The target was the ribonuclease P protein component from Bacteroidia: MANIPEKLKDRFTFRKKERLCSKKLFDKLFSNGNSFLVYPLKVLFVVTEHPGDYPVQAAFAVSKKIFRKAVVRNLLKRRMREAYRLNKYILYNSTGDRKLVIIFIYIGKEIIGFHQIEKALKRALNKVSDNISKTIPNP

The starting design was a 79-residue minibinder: SNFYIKKFEEILEEFKEELKLKSASLKMEETEEVVTFTITFEDKKGKKTKQSISADPEYATKAFYALVEDFIFFVLANQ

The site centred on target Leu37 and Tyr39, flanked by mostly basic side chains. Binder strand 3 formed backbone hydrogen bonds to both through Ser54, while binder Ile53, Tyr59, Lys62, Ala63 and Ala66 surrounded Tyr39. Salt bridges joined binder Asp56, Lys62, Glu69 and Asp70 to target Lys119, Glu110, Lys109 and Lys42, respectively. All structures and binding effects here are model predictions, and experiments might show otherwise. Each candidate was made from the best design so far, the incumbent, and compared with it.

## Candidate 1

The binder was changed by Ser1Asp/Thr36Ile/Thr61Asp, and predicted binding was impaired. None of the original residues, in a loop, strand 2 and helix 2 respectively, had steady target contacts, and the variant could not be placed reliably. Contacts did not explain the loss.

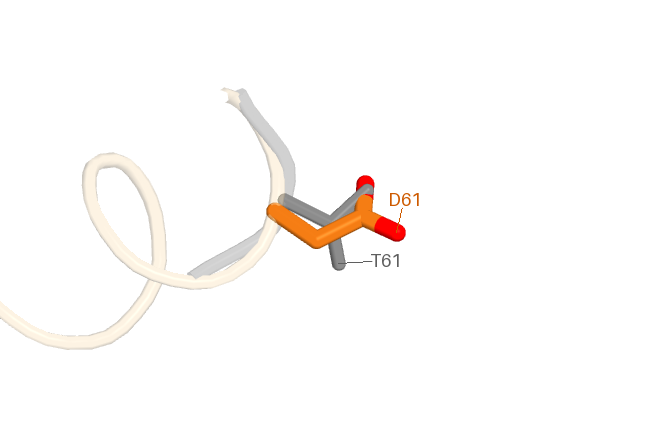
Thr61Asp overlaid on the incumbent's pose, with the old side chain gray and the new orange; target residues, blue in other close-ups, are too distant to appear. Only one of the repeated predictions is pictured each time, with dashes for its possible hydrogen bonds; the text goes by what most predictions agree on, which may be fewer bonds.

## Candidate 2

With Asp70Leu, the binder was predicted to bind less tightly. Asp70, in helix 2, had touched target Leu37 and paired with Lys42. Leucine cannot form that salt bridge and may have suited the charged surroundings poorly, although the variant's placement was uncertain.

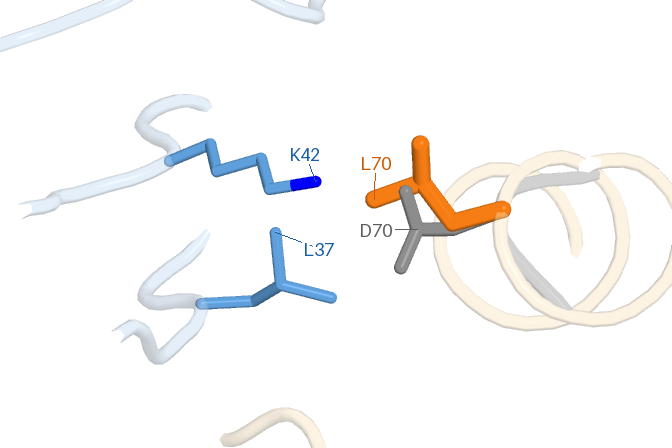
Asp70Leu overlaid on the incumbent's pose, with target Leu37 and Lys42.

## Candidate 3

Lys62Leu impaired modelled binding. This helix 2 lysine had lain against target Tyr39 and formed a salt bridge with Glu110. No reliable complex emerged for leucine, which plausibly supplied the hydrocarbon but lacked the charge this spot favored.

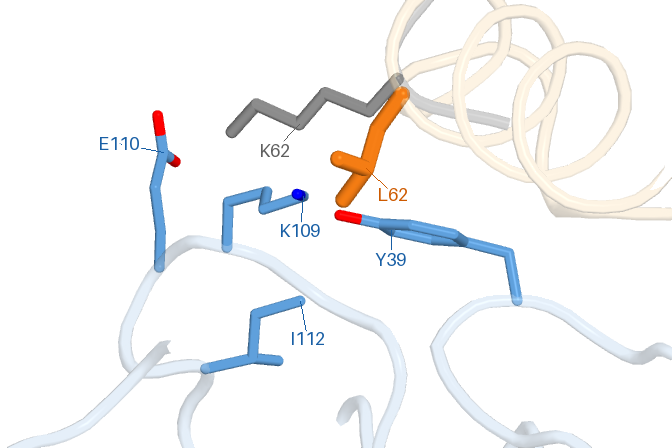
Lys62Leu overlaid on the incumbent's pose, with target Tyr39, Lys109, Glu110 and Ile112.

## Candidate 4

Predicted affinity after Glu33Ala/Ile53Met/Tyr59Val stood below the incumbent's. Binder loop residue Glu33 had grazed target Arg123, Ile53 had covered Leu37 and Tyr39, and loop residue Tyr59 had spanned Tyr39, Ile112 and Gln116. Losing the broad Tyr59 ring may have mattered, but the new arrangement was uncertain and no mutation was isolated.

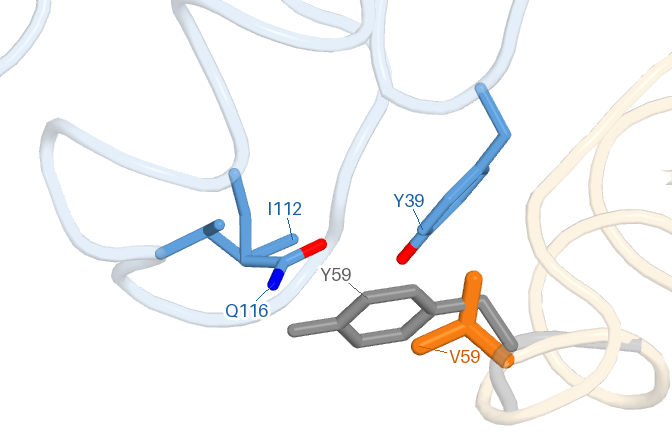
Tyr59Val overlaid on the incumbent's pose, with target Tyr39, Ile112 and Gln116.

## Candidate 5

Variant Ser54Glu showed a gain in computed affinity. The strand 3 glutamate kept the backbone hydrogen bonds to target Leu37 and Tyr39, reached Arg123 and Lys127, and formed a salt bridge with the latter. A longer, acidic side chain probably complemented this basic stretch of helix. The candidate became the incumbent.

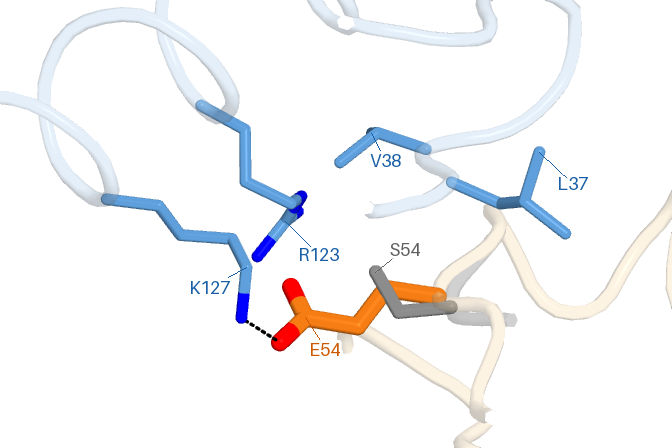
Ser54Glu with target Leu37, Val38, Arg123 and Lys127.

## Candidate 6

The prediction was that Glu14Lys strengthened binding greatly, and it was carried forward. Neither residue at this helix 1 position held a target contact, so the interface offered no explanation. An effect on the binder's own fold was one possibility.

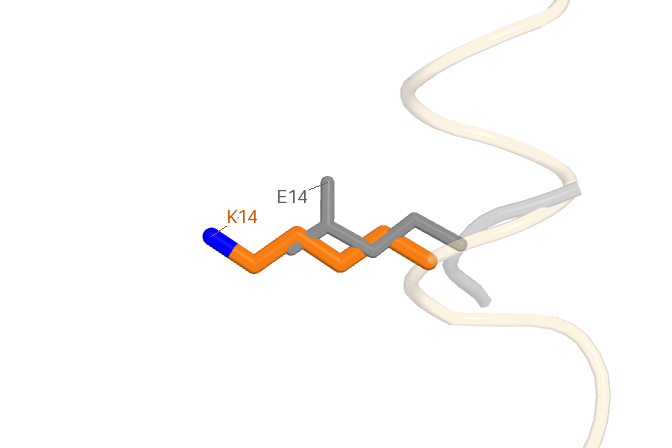
Glu14Lys, with no target residue near enough to draw.

## Candidate 7

The binder was changed by Glu69Trp, and a large impairment of predicted binding followed. The helix 2 glutamate had formed a salt bridge with target Lys109, which tryptophan only brushed. The lost charge, a bulky ring with little to rest against, or both could have been responsible.

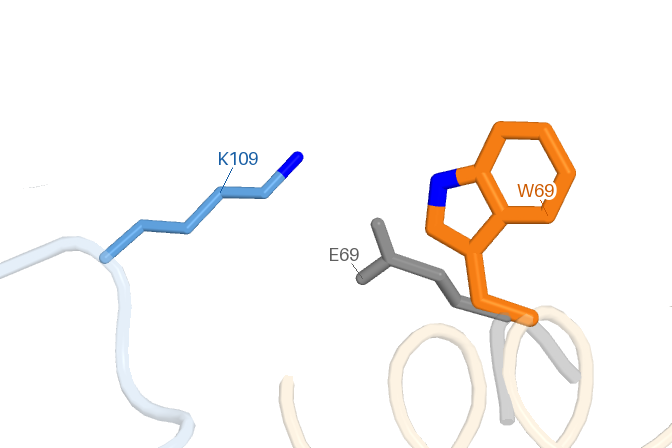
Glu69Trp with target Lys109.

## Candidate 8

With Val34Thr/Lys44Glu/Phe73Ala, the binder was expected to bind much less tightly. Loop position 34 grazed target Arg123 before and after, while loop position 44 and helix 2 position 73 made no lasting contact. Arg123 gained a hydrogen bond from the binder's Glu33 backbone but lost its packing with Glu54. That shift may have contributed, but could not be assigned to one mutation.

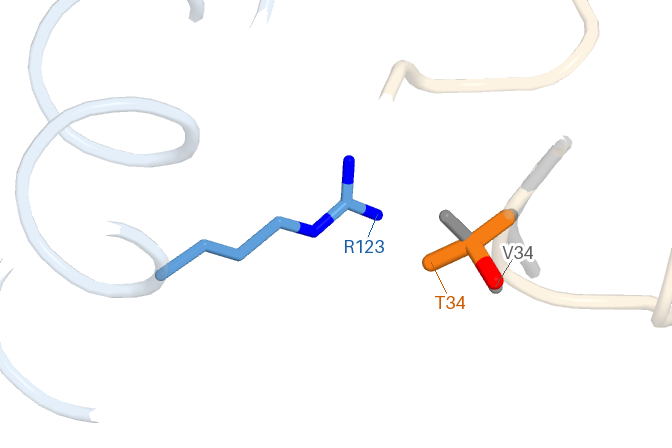
Val34Thr with target Arg123.

## Candidate 9

Tyr4Phe made essentially no difference to predicted binding and was not retained. Neither ring engaged the target from helix 1, so the hydroxyl was probably dispensable.

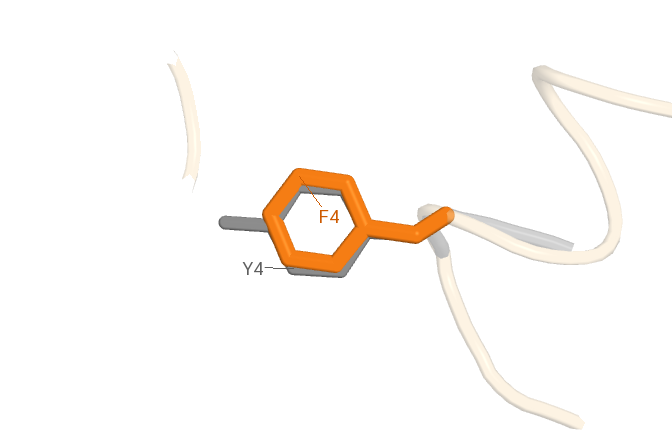
Tyr4Phe, with no target residue near enough to draw.

## Candidate 10

Computed affinity after Ile11Leu stood about level with that of the incumbent, which was kept. The mutation exchanged similar hydrophobic side chains in helix 1, neither in steady contact with the target.

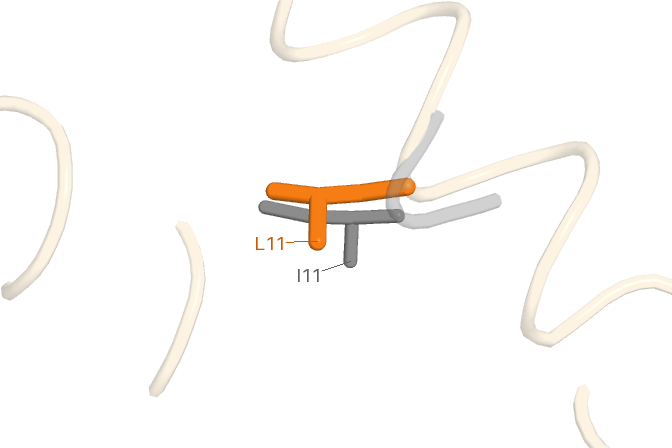
Ile11Leu, with no target residue within drawing range.

## Candidate 11

Variant Met28Glu/Val34Thr/Ala66Tyr showed a large loss in predicted affinity. Position 28, in strand 1, stayed off the interface. In helix 2, Tyr66 exchanged alanine's contact with target Tyr39 for Leu37 and Ile107, and binder Asp70 lost Leu37 and Lys42. Thr34 pressed against target Arg123, which again bonded to the Glu33 backbone and ceased packing with Glu54. The three effects could not be separated.

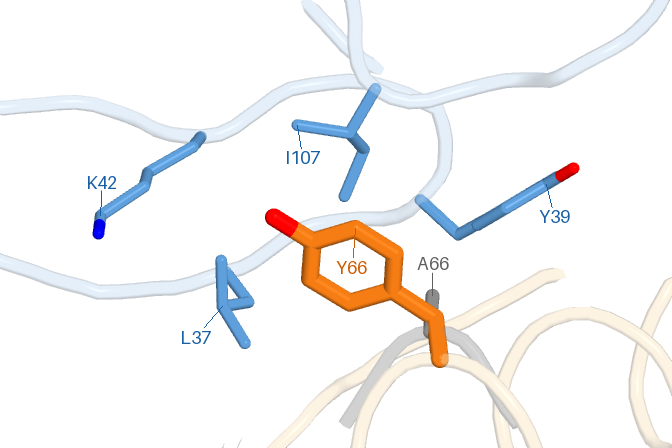
Ala66Tyr with target Leu37, Tyr39, Lys42 and Ile107.

## Candidate 12

With Ile11Leu/Glu33Asp/Ala66Tyr, the binder was modelled as binding about as tightly, and the incumbent remained. Position 11 stayed out of contact, and Asp33, like glutamate, only skimmed target Arg123. Tyr66 again met target Leu37 and Ile107 while Asp70 lost its contacts, suggesting that new hydrophobic packing roughly offset the interactions given up.

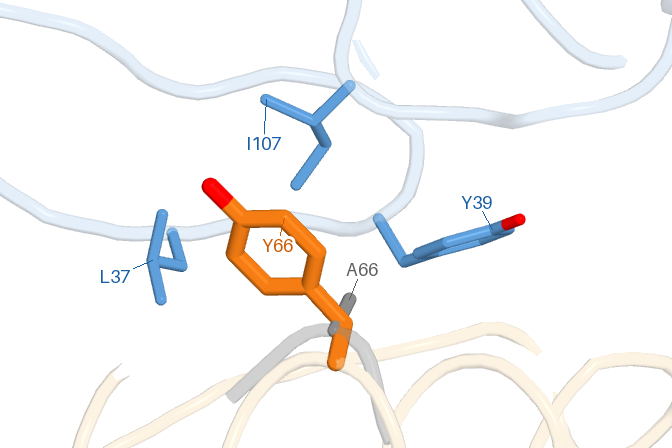
Ala66Tyr with target Leu37, Tyr39 and Ile107.

## Candidate 13

Ser1Asp/Val34Thr/Ala66Tyr greatly impaired predicted binding. Position 1 remained off the interface, Thr34 rested against target Arg123, and Tyr66 reached Leu37 and Ile107 as the Asp70 contacts disappeared. Candidate 12 had tolerated that exchange, so suspicion fell on the recurring Val34Thr, although Ser1Asp was not excluded.

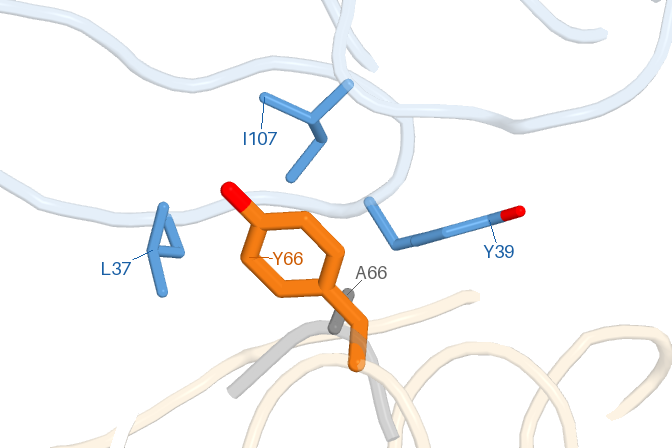
Ala66Tyr beside target Leu37, Tyr39 and Ile107.

## Candidate 14

Predicted affinity after Ile53Tyr/Lys62Phe/Ala63Trp stood far below the incumbent's, and no dependable binding geometry emerged. All three original residues had enclosed target Tyr39. Three aromatic replacements may have overcrowded that space, and phenylalanine could not keep the salt bridge to target Glu110.

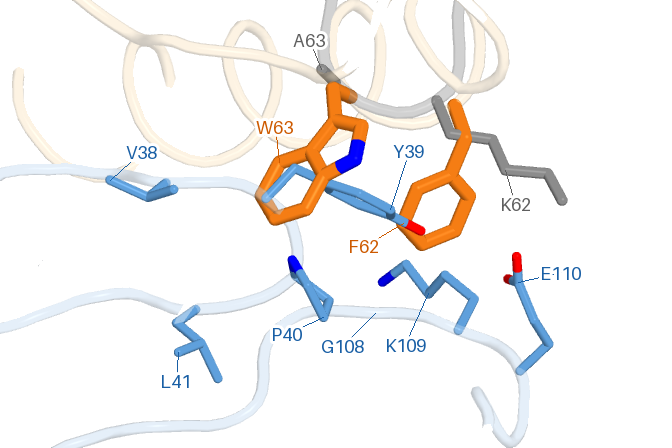
Lys62Phe/Ala63Trp overlaid on the incumbent's pose, with target residues including Tyr39, Pro40, Lys109 and Glu110.

## Candidate 15

The reversion Glu54Ser gave a loss in computed affinity. Serine preserved the backbone hydrogen bonds, but gave up the packing and salt bridges that the incumbent's glutamate made with both target Arg123 and Lys127. This supported a contribution from the acidic side chain itself.

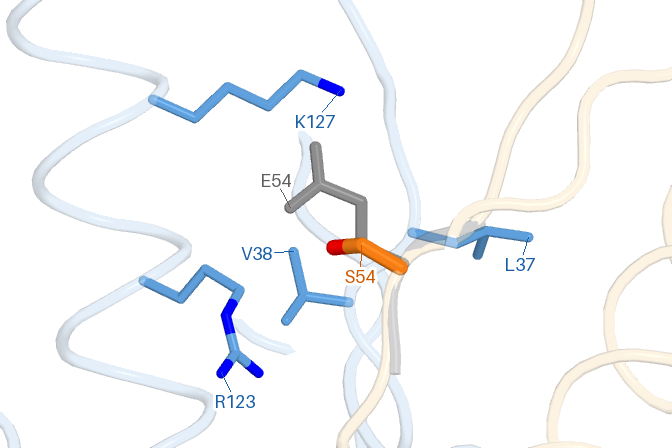
Glu54Ser with target Leu37, Val38, Arg123 and Lys127.

## Candidate 16

The prediction was that Ala55Gly left binding about unchanged, and it was not adopted. The strand 3 alanine had made only glancing contact with target Tyr39 and Arg123, and glycine still grazed Tyr39. The methyl group apparently added little.

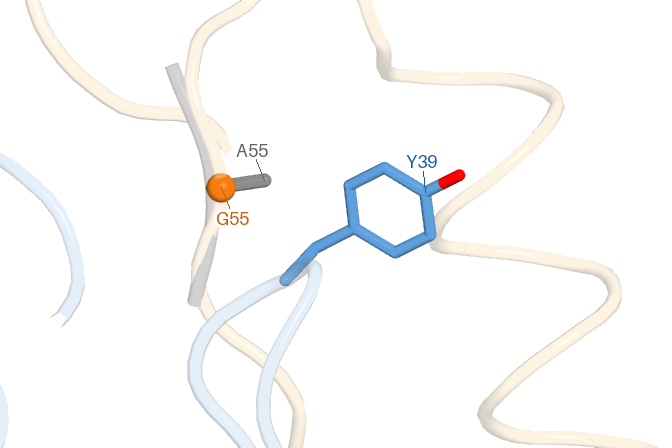
Ala55Gly with target Tyr39.

## Candidate 17

The binder was changed by Ile5Lys/Glu33Asp/Ala66Tyr, and predicted binding was enhanced, making this the incumbent. Position 5, in helix 1, had no steady contact before or after, position 33 still skimmed target Arg123, and Tyr66 lay against Leu37 and Ile107. Binder Glu69 and Asp70 both lost their salt bridges, which were evidently not essential here. Comparison with candidate 12 pointed to Ile5Lys, but it was not tested alone, and contacts did not explain its effect.

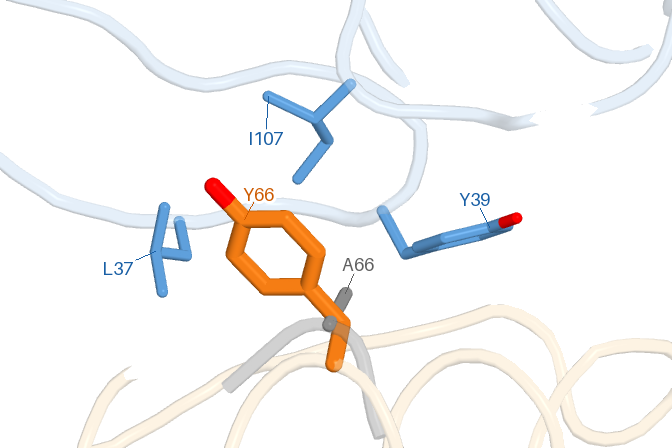
Ala66Tyr alongside target Leu37, Tyr39 and Ile107.

## Candidate 18

With Glu30Lys/Val34Thr/Gln51Leu, the binder was predicted to bind much less tightly. Positions 30 and 51, in strands 1 and 3, stayed off the interface. Thr34 met target Arg123 more loosely than valine had, and Glu54 lost its packing against Lys127. A new hydrogen bond from the Asp33 backbone to Arg123 and a restored salt bridge from Glu69 to Lys109 did not compensate. The polar threonine may have disturbed the arrangement around Arg123, though its companions could also have contributed.

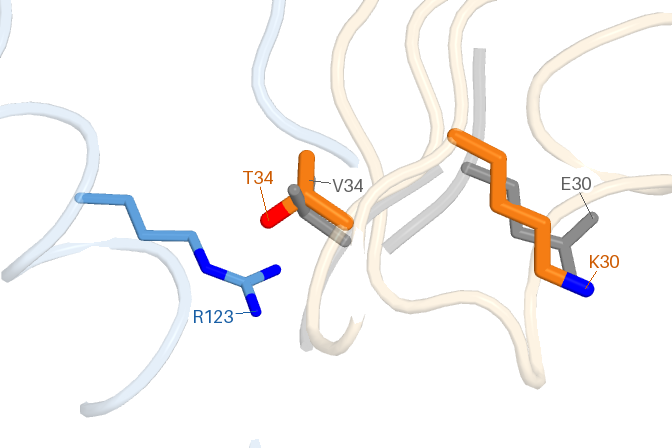
Val34Thr and Glu30Lys, with target Arg123.

## Best design and target preferences

Candidate 17 was the best design overall: SNFYKKKFEEILEKFKEELKLKSASLKMEETEDVVTFTITFEDKKGKKTKQSIEADPEYATKAFYYLVEDFIFFVLANQ

It carried Ile5Lys/Glu14Lys/Glu33Asp/Ser54Glu/Ala66Tyr and was predicted to bind far better than the starting design, with a confidently modelled interface.

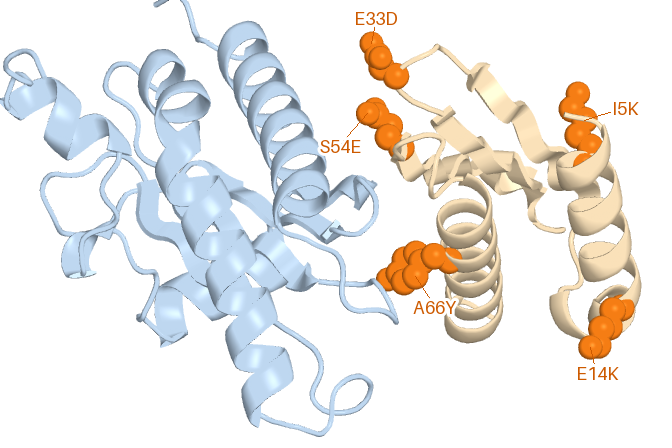
The final complex, with the target pale blue, the binder pale orange and side chains that differ from the start as orange spheres.

The predictions favored a binder strand hydrogen-bonded to the backbone of target Leu37 and Tyr39, with binder Ile53, Tyr59, Lys62 and a small Ala63 fitted around Tyr39. Charge complementarity was best supported at binder Glu54, facing Arg123 and Lys127, and Lys62, facing Glu110. Binder Asp56 paired with Lys119 and Glu58 hydrogen-bonded to Gln116, although neither was varied. Position 66 accommodated alanine or a tyrosine reaching target Leu37 and Ile107. Away from the interface, lysine was favored at position 14 and possibly at 5.

The predictions disfavored hydrophobic replacements for the charged binder residues at 62, 69 and 70, and combined changes in size or shape around target Tyr39. They also favored keeping valine at binder position 34, beside Arg123: every candidate with threonine there fared far worse, although that mutation was never isolated.